The surface this nanobody covers, on a thioredoxin family protein from an unclassified Caballeronia, joins a nonpolar stretch of helix near the N terminus to a second, more charged helix and neighbouring loops with acidic side chains. All structures and outcomes here come from computation, not from experiment.

The target sequence is: MASVLVDSAAFAVVLDMQALDEAGFDAGLASAGDELAVVFFWGRDCFNCEIAEKAMLAKPDAIRALGLKWFHSNVYAHRELSRRFMLHGVPTWFFFHRGKRLGRVTGWHGLAQFETAVKAAREKIGAAQKKL

The starting nanobody is: QVQLVESGGGLVQAGGSLRLSCAASGRNVIIRTMGWFRQAPGKERDIVAAIRGSTGDTYYADSVKGRFTISRDNAKNTVYLQMNSLKPEDTAVYYCNALALDLSTGRRFQSWGQGTQVTVSS

Folding the sequences together gives this model.
Amino acid sequence: MASVLVDSAAFAVVLDMQALDEAGFDAGLASAGDELAVVFFWGRDCFNCEIAEKAMLAKPDAIRALGLKWFHSNVYAHRELSRRFMLHGVPTWFFFHRGKRLGRVTGWHGLAQFETAVKAAREKIGAAQKKL
Amino acid sequence: QVQLVESGGGLVQAGGSLRLSCAASGRNVIIRTMGWFRQAPGKERDIVAAIRGSTGDTYYADSVKGRFTISRDNAKNTVYLQMNSLKPEDTAVYYCNALALDLSTGRRFQSWGQGTQVTVSS
């Protein structure tokens, strides 16, 4: 029986995480406005997705402090998104600002690495704003 | 930013009940989720319950399921934690928490209340 850990009450409620499907992807992502958005791509029977989810739920205040707008998409259910983003595996996180891709994390390598990726994405936003 | 004011803590016998309240206020913010964390002496602060503003969906830690109920009054920007069948291990400082969006910066942030002591005697 497939586990839907991303849709658990903890993730949806604690992180205010929003589901994106194929048809609504761009409009849903645009609803983040000026927020730094992250899209968590996952699939059923993904052991490393479960590891990442457990690690995040063990430290919900630290995850909230990252200040992200969270989205998720099940690539098993939404295969066109997997092709569109050239996904070679899950879990994968993509960072966006105003619809523009800033970076990705492929695979789960611990909370510290994830926090570093978030910091790098924020630095890209800051650098772009200074050049304007 | 967001100010959170807790009330309703106190001393109660095991098996008793308490109701915590948390009123939120702030300018130029949207509150996304509110909830309660607790910290017992010598332990880390752990989530107890949360409620999502957009859907009303709730989350409970396993240790409190069936005994605690979180609810909200959106008109007053207030959440409540009804704590029933209290046990000595529920003794902790209870902190209100909010996840909010700052409309001026476009960034999400969290805010904490100052905490209210709950003591459950055996």
């Amino acid at each position: 029986m497939a586990s839907v850990l991303v849709d658990s009450a903890a993730f949806a409620v604690v992180l205010d995480m929003q589901a994106l499907d194929e048809a609504g992807f761009d409009a849903g992502l645009a609803s983040a406005g000026d927020e730094l958005a992250v899209v968590f791509f996952w699939g059923r029977d993904c052991f490393n997705c479960e590891i990442a989810e457990k690690a995040m739920l063990a430290k919900p205040d630290a995850i909230r402090a990252l200040g992200l707008k969270w989205f998720h998409s099940n690539v098993y259910a939404h295969r066109e998104l997997s092709r569109r983003f050239m996904l070679h595996g899950v879990p994968t996180w993509f960072f966006f600002h105003r619809g523009k891709r800033l970076g990705r994390v492929t695979g789960w390598h611990g909370l510290a690495q994830f926090e570093t990726a978030v910091k790098a994405a924020r630095e890209k936003i800051g650098a772009a704003q200074k050049k304007l | 930013q967001v100010q959170l004011v807790e009330s309703g803590g106190g001393l109660v016998q095991a098996g008793g009940s308490l109701r915590l309240s948390c009123a939120a206020s702030g300018r130029n913010v949207i509150i996304r989720t509110m909830g309660w964390f607790r910290q017992a002496p010598g332990k880390e602060r752990d989530i107890v319950a949360a409620i999502r503003g957009s859907t009303g969906d709730t989350y409970y830690a396993d240790s409190v399921k069936g005994r605690f109920t979180i609810s909200r009054d959106n008109a007053k920007n207030t959440v409540y934690l009804q704590m029933n069948s209290l046990k000595p291990e529920d003794t902790a400082v209870y902190y209100c928490n909010a996840l909010a969006l700052d409309l001026s910066t476009g960034r999400r942030f969290q805010s904490w209340g100052q905490g209210t002591q709950v003591t459950v005697s055996s």

Residues are numbered sequentially along each chain, not by an antibody scheme. In the starting model, the binder's CDR1 and CDR2 meet the target around Val13 and Asp16, while CDR3 reaches across target Glu35, Arg64 and Lys69. Every substitution is in the binder, and each trial is compared with the incumbent, the best design so far.

What happens when CDR3 receives p.Arg107Lys and p.Arg108Val? The variant underperforms in silico by a wide margin. Binder Arg108 forms salt bridges with target Asp16 and Glu35 and rests against Gly67 and Lys69, whereas valine only grazes Glu35 and Gly67. Binder Arg107 sits near the like-charged target Arg122, and lysine finds no steady partner. Losing the salt bridges is the likelier cause, although neither substitution is tested alone.

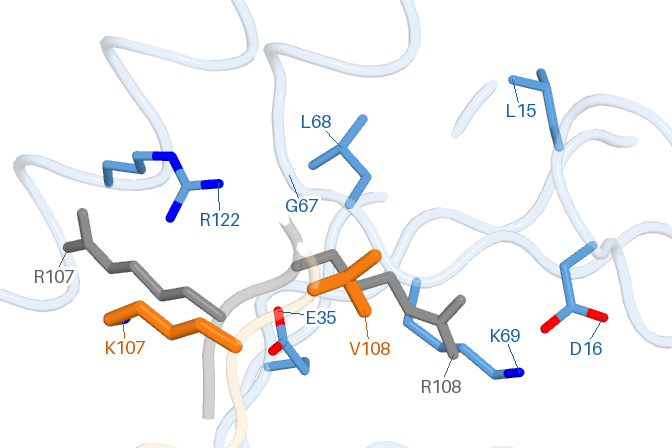
p.Arg107Lys and p.Arg108Val near target Asp16, Glu35 and Arg122, with old side chains gray, new ones orange and target residues blue. Only one of the repeated predictions is pictured each time, with dashes for its possible hydrogen bonds; the description keeps to bonds found in a majority of the models.

How does p.Arg32Ser in CDR1 fare together with p.Leu99Ile, p.Leu101Trp and p.Arg108Lys in CDR3? It underperforms heavily in silico, and no reliable binding arrangement emerges. In the incumbent, both arginines pair with target Asp16, binder Leu99 lies against target Leu15 and Arg64, and binder Leu101 meets target Glu35. With charge and shape altered in so many places, no single cause can be assigned.

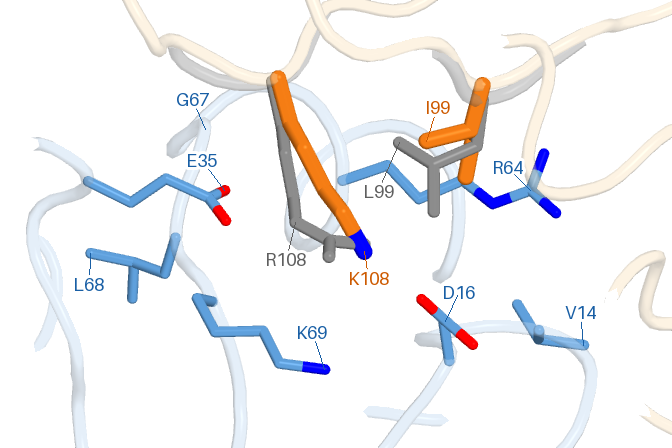
p.Arg108Lys and p.Leu99Ile, overlaid on the incumbent's pose, near target Asp16, Glu35 and Arg64.

What follows from p.Tyr59Phe in CDR2 and p.Asn97Tyr in CDR3? The pair greatly underperforms in silico, leaving the binder's placement uncertain. Binder Tyr59 covers target Ala10, Val13 and Val14, and binder Asn97 hydrogen-bonds to target Arg64. Phenylalanine keeps the ring but drops the hydroxyl, while tyrosine at 97 adds considerable bulk. Crowding is plausible but unproven.

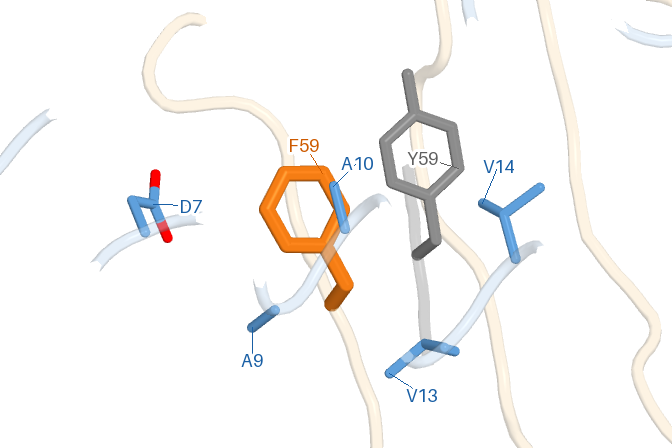
p.Tyr59Phe beside target Ala10, Val13 and Val14.

What does p.Thr33His do on its own in CDR1? It underperforms severely in silico, with no trustworthy complex. Binder Thr33 presses against target Val13 and hydrogen-bonds to its backbone. A small hydroxyl-bearing side chain can do both at close range, and the larger imidazole ring probably cannot fit the same space.

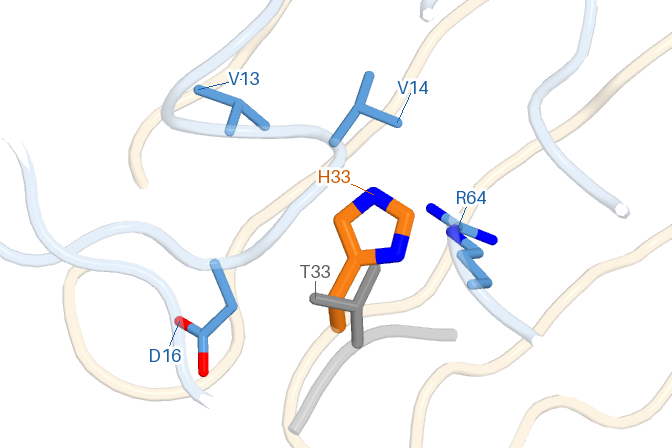
p.Thr33His near target Val13, Val14 and Asp16.

How does CDR2 respond to p.Ile51Phe and p.Arg52Pro? This variant underperforms in silico. Binder position 51 only brushes target Val13 with either side chain. Binder Arg52 makes a salt bridge with target Asp16 and hydrogen bonds to the backbone of Ala12 and Met17, but proline keeps only the packing on Val13. Binder Ser54 gains hydrogen bonds to target Asp16, while binder Ile47 and Tyr59 lose target Val14, suggesting an unfavorable shift in how the binder sits.

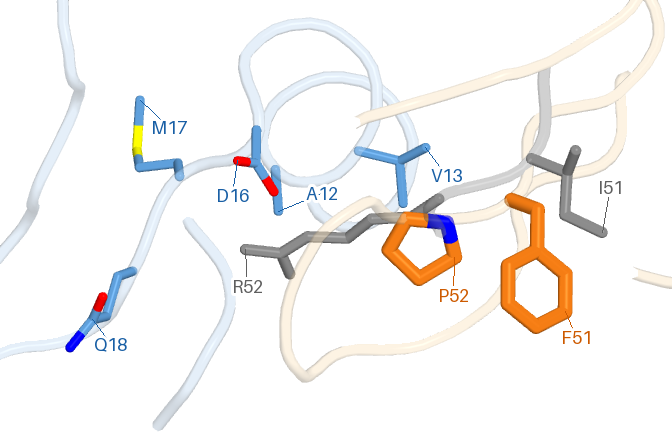
p.Arg52Pro and p.Ile51Phe near target Ala12, Val13, Asp16 and Met17.

What comes of p.Gly106Arg in CDR3? It outperforms the starting design in silico and becomes the incumbent. Glycine scarcely reaches target Glu35, whereas arginine lies against both Asp34 and Glu35. A long, positive side chain plausibly suits this acidic loop, even without a modelled salt bridge. Binder Arg108 also gains a backbone-to-backbone hydrogen bond with target Gly67, although binder Gln110 and Trp112 give up some contact with target Asp61.

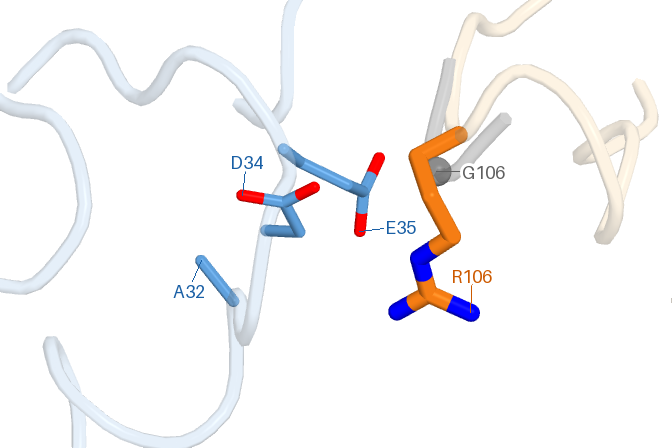
p.Gly106Arg beside target Ala32, Asp34 and Glu35.

Where does p.Arg52Val in CDR2 lead when joined by p.Leu99Val, p.Arg106Tyr and p.Gln110Tyr in CDR3? The combination underperforms sharply in silico and has no dependable pose. It removes the binder arginines facing target Asp16 and the Asp34–Glu35 loop. It also shortens the leucine on target Leu15 and Arg64 and replaces the glutamine that hydrogen-bonds to target Asp61 and Arg64. Any of these could contribute.

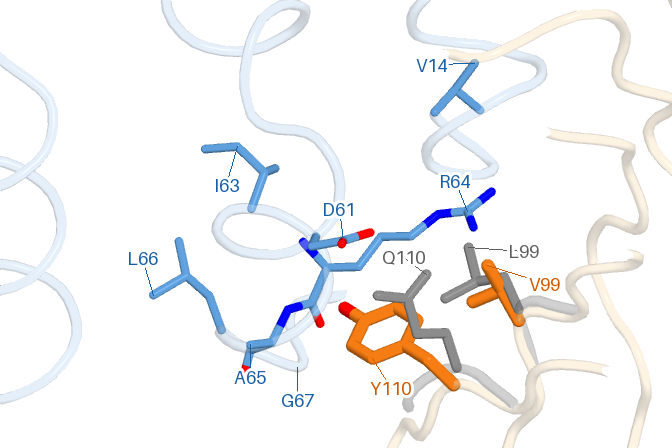
p.Gln110Tyr and p.Leu99Val, overlaid on the incumbent's pose, near target Val14, Asp61 and Arg64.

What is the effect of p.Arg52His in CDR2 with p.Ser104Arg in CDR3? The pair outperforms the incumbent in silico and is carried forward. Binder His52 still packs against target Val13 and reaches Asp16 through a hydrogen bond in place of a salt bridge, without arginine's like-charge approach to target Lys69. Binder Trp112 regains target Asp61. Position 104 has no steady contact before or after, though added positive charge might help from a distance, so the credit cannot be divided.

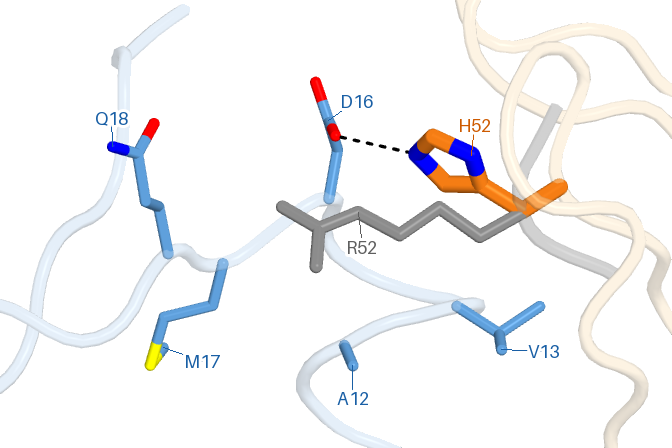
p.Arg52His near target Val13, Asp16 and Met17.

How do p.Gly53Ser and p.Thr55Ser in CDR2 fare alongside p.Asn97Ser and p.Asp102Asn in CDR3? Together they outperform the incumbent in silico, and all four are kept. The contacts do not explain why. Binder positions 53, 55 and 102 have no lasting partner on the target, and Ser97 only skims target Arg64, to which asparagine hydrogen-bonds. That bond is evidently dispensable in this setting.

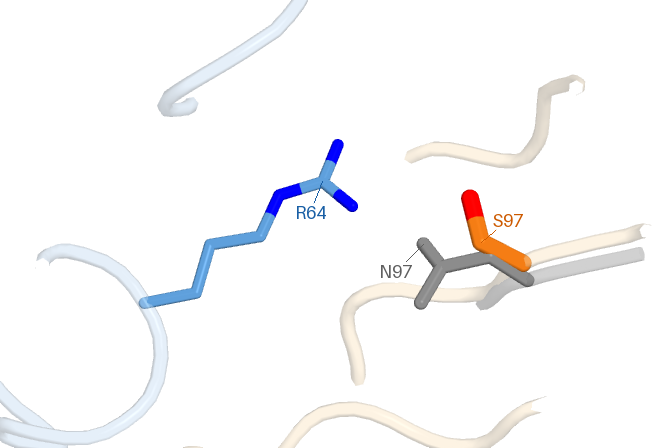
p.Asn97Ser beside target Arg64.

What results from p.Ala50Trp and p.Thr58Phe in CDR2 plus p.Arg108Asn and p.Gln110Glu in CDR3? In silico the variant underperforms by a long way, and its position on the target is unresolved. Large rings replace small residues that lightly touch the helix around target Val13. Asparagine cannot reproduce the salt bridges from binder Arg108 to target Asp16 and Glu35, and glutamate puts negative charge beside target Asp61. Crowding and charge mismatch are both possible.

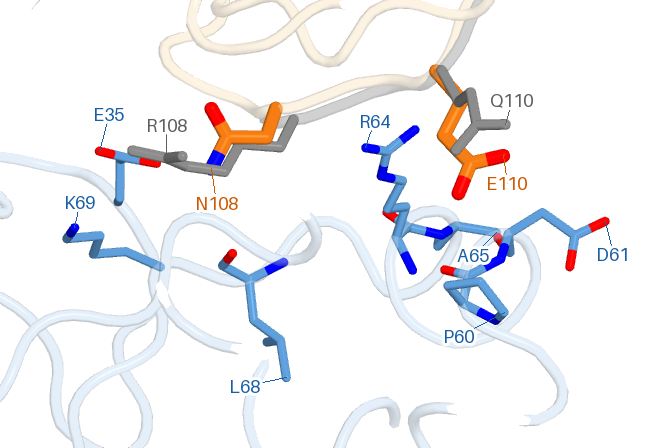
p.Arg108Asn and p.Gln110Glu, overlaid on the incumbent's pose, near target Glu35, Asp61, Arg64 and Lys69.

What does p.Leu99Met alone do in CDR3? It underperforms markedly in silico. Methionine keeps leucine's contact with target Arg64 and also reaches Asp16. Elsewhere, however, binder His52 loses target Val13, binder Leu101 loses target Glu35, and binder Arg106 loses target Asp34. Leucine's particular shape may seat the surrounding loops in a way that a longer, flexible side chain does not.

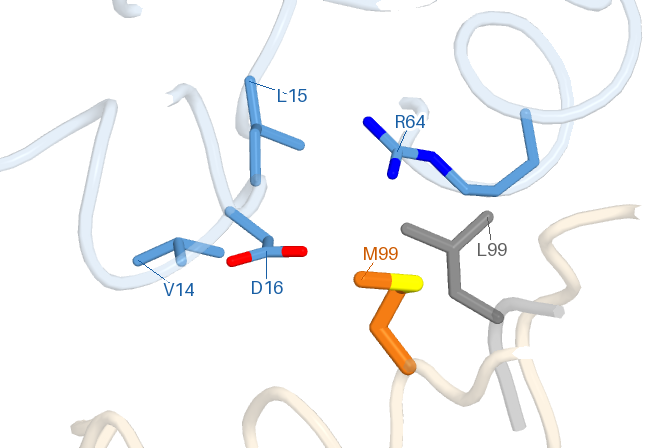
p.Leu99Met near target Leu15, Asp16 and Arg64.

How does the binder take p.Arg32Lys, p.Tyr59Gly, p.Leu99Glu and p.Gln110Asn, spread over all three CDRs? It underperforms drastically in silico, and no convincing complex forms. Glycine removes the ring covering target Ala10, Val13 and Val14, and glutamate charges a nonpolar position beside target Arg64. Asparagine shortens the reach to target Asp61 and Arg64, while lysine alters a partner of target Asp16. Their separate effects are unknown from this trial.

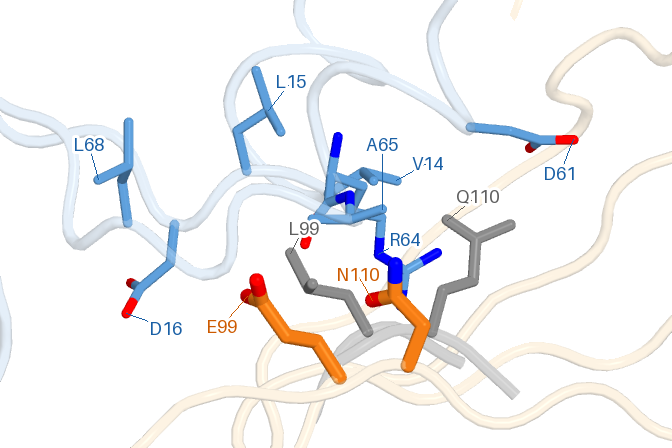
p.Gln110Asn and p.Leu99Glu near target Asp16, Asp61 and Arg64.

What happens with p.Ile51Pro and p.Tyr59Leu in CDR2? The design strongly underperforms in silico and lacks a well-defined pose. Binder Ile51 hardly meets target Val13, so proline may act by distorting the binder's own backbone. Leucine at 59 is nonpolar but offers no flat ring to lay over target Ala10, Val13 and Val14. Either substitution could be responsible.

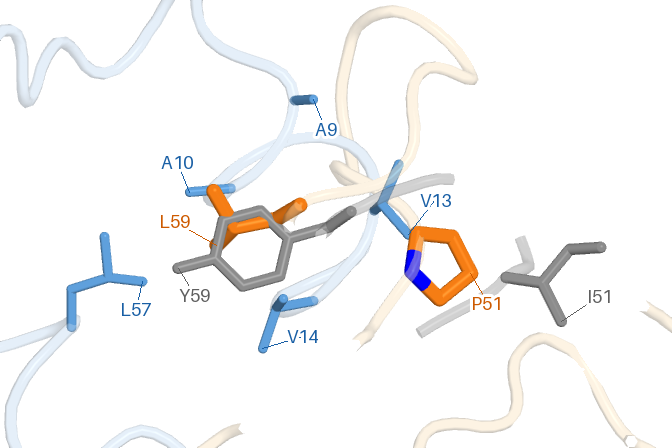
p.Tyr59Leu and p.Ile51Pro, overlaid on the incumbent's pose, near target Ala10, Val13 and Val14.

What do p.Leu101Arg and p.Arg106Gly bring to CDR3? They underperform substantially in silico. In the incumbent, binder Leu101 rests on target Glu35 and binder Arg106 on target Asp34, and neither replacement holds a steady contact. Binder Arg107 also leaves target Arg122, and binder Arg108 loses its backbone bond to target Gly67. This part of CDR3 seems to loosen, so moving an arginine along the loop does not preserve its role.

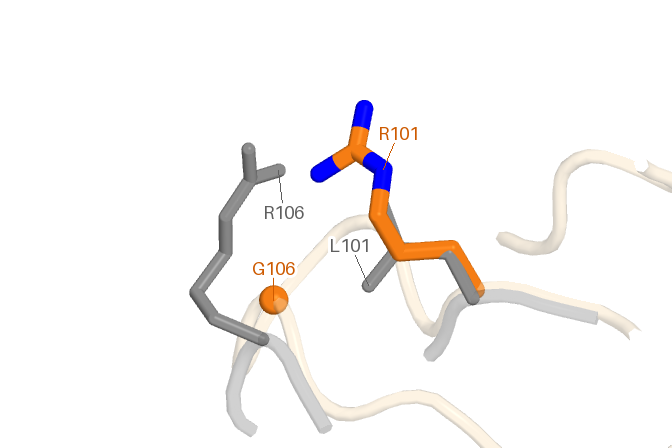
p.Arg106Gly and p.Leu101Arg, with the old binder overlaid on the new pose and no target residue near enough to draw.

How does p.Arg32Lys in CDR1 behave by itself? It performs about level with the incumbent in silico and is not adopted. Lysine still lies against target Asp16 but without the salt bridge, and binder Trp112 loses target Asp61. The bridge from position 32 thus appears nonessential, perhaps because binder His52 and Arg108 also engage target Asp16. Lysine alone is therefore unlikely to explain the earlier result that includes it.

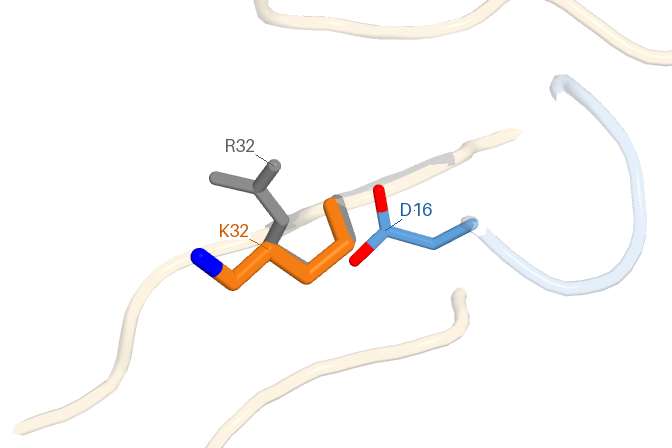
p.Arg32Lys beside target Asp16.

What is the result of p.Tyr59His in CDR2 with p.Arg106Ile in CDR3? The variant underperforms in silico by a large margin. Histidine still covers target Ala10, Val13 and Val14, and isoleucine touches both target Asp34 and Glu35. Yet binder Thr33 and Arg108 lose their hydrogen bonds to the backbone of target Val13 and Gly67, respectively. Touching the same residues is apparently not enough, perhaps because a more polar ring now faces a nonpolar patch and a nonpolar side chain faces an acidic one.

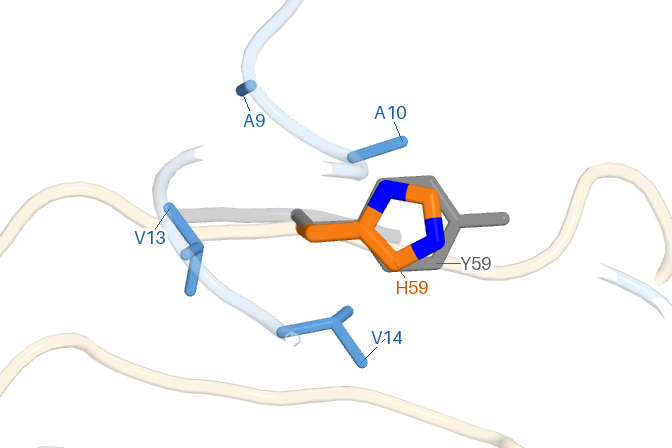
p.Tyr59His beside target Ala10, Val13 and Val14.

What does p.Asp57Glu do in CDR2? It roughly matches the incumbent in silico and is left out. The longer side chain turns a glancing contact with target Val13 into packing. An acidic group probably has little to gain from a nonpolar valine, so the closer approach brings no clear predicted benefit.

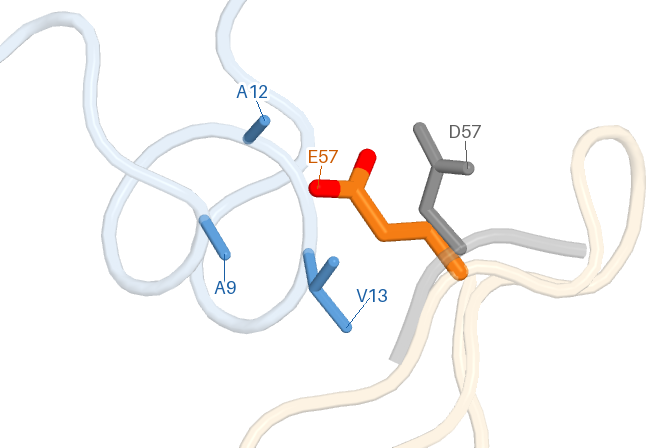
p.Asp57Glu near target Ala9, Ala12 and Val13.

How do p.Thr58Trp in CDR2 and p.Arg107Gly in CDR3 turn out? They underperform considerably in silico. Tryptophan, like threonine, only skirts target Ala9 and Val13. Binder Arg107 by now packs against target Gly67 and Arg122, despite the latter's like charge, and glycine contacts neither. New packing appears on target Val14, Asp16 and Pro60, but binder Thr33, Leu101 and Arg106 lose theirs on target Val13, Glu35 and Asp34. The interface seems to shift, though neither substitution is isolated.

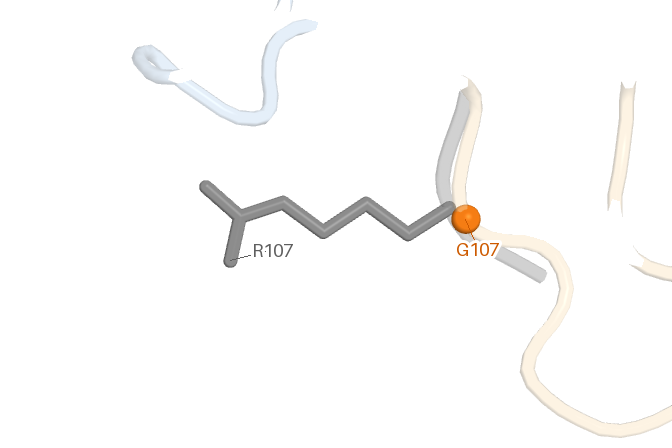
p.Arg107Gly, with the old binder overlaid on the new pose and no target residue close enough to show.

The best design overall carries p.Arg52His, p.Gly53Ser, p.Thr55Ser, p.Asn97Ser, p.Asp102Asn, p.Ser104Arg and p.Gly106Arg. It far outperforms the starting nanobody in silico, and its interface is predicted with confidence.

Its sequence is: QVQLVESGGGLVQAGGSLRLSCAASGRNVIIRTMGWFRQAPGKERDIVAAIHSSSGDTYYADSVKGRFTISRDNAKNTVYLQMNSLKPEDTAVYYCSALALNLRTRRRFQSWGQGTQVTVSS

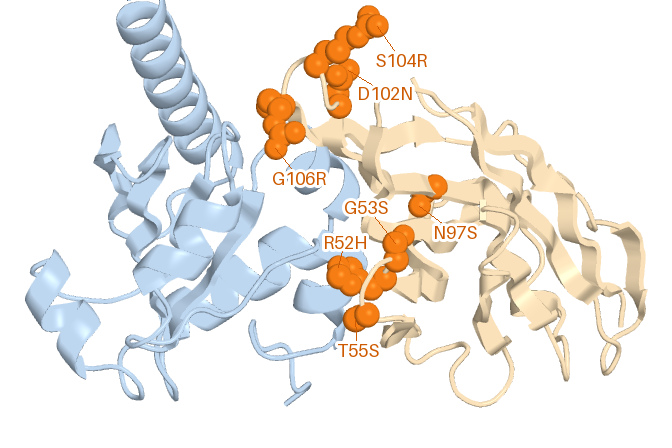
The whole final complex, with the target pale blue, the binder pale orange and side chains that differ from the start as orange spheres.

On the target's nonpolar helix, the predictions favor a small, hydrogen-bonding Thr33 against target Val13 and the Tyr59 ring over target Ala10, Val13 and Val14. Around target Asp16, they favor histidine at binder 52, arginine or lysine at 32, and Arg108, which also pairs with target Glu35. The acidic loop suits binder Arg106, with binder Leu101 and Arg107 packing nearby. Target Arg64 is met by binder Leu99 and the neutral, polar Gln110. The framework completes the modelled interface, with binder Phe37, Ile47 and Trp112 on target Pro60, Val14 and Asp61, and a salt bridge from binder Glu44 to target Lys59.

The clearest things to avoid are histidine at binder 33 and methionine at 99, each costly alone. The predictions also disfavor every variant that replaces binder Tyr59, Arg106, Arg107, Arg108 or Gln110, or puts proline or an added bulky ring into CDR2 at 50, 51 or 58, or proline at 52, although this evidence comes from combined substitutions. Overall, they favor preserving the snug fit on the nonpolar helix while presenting positive or hydrogen-bonding side chains to the target's acidic loops.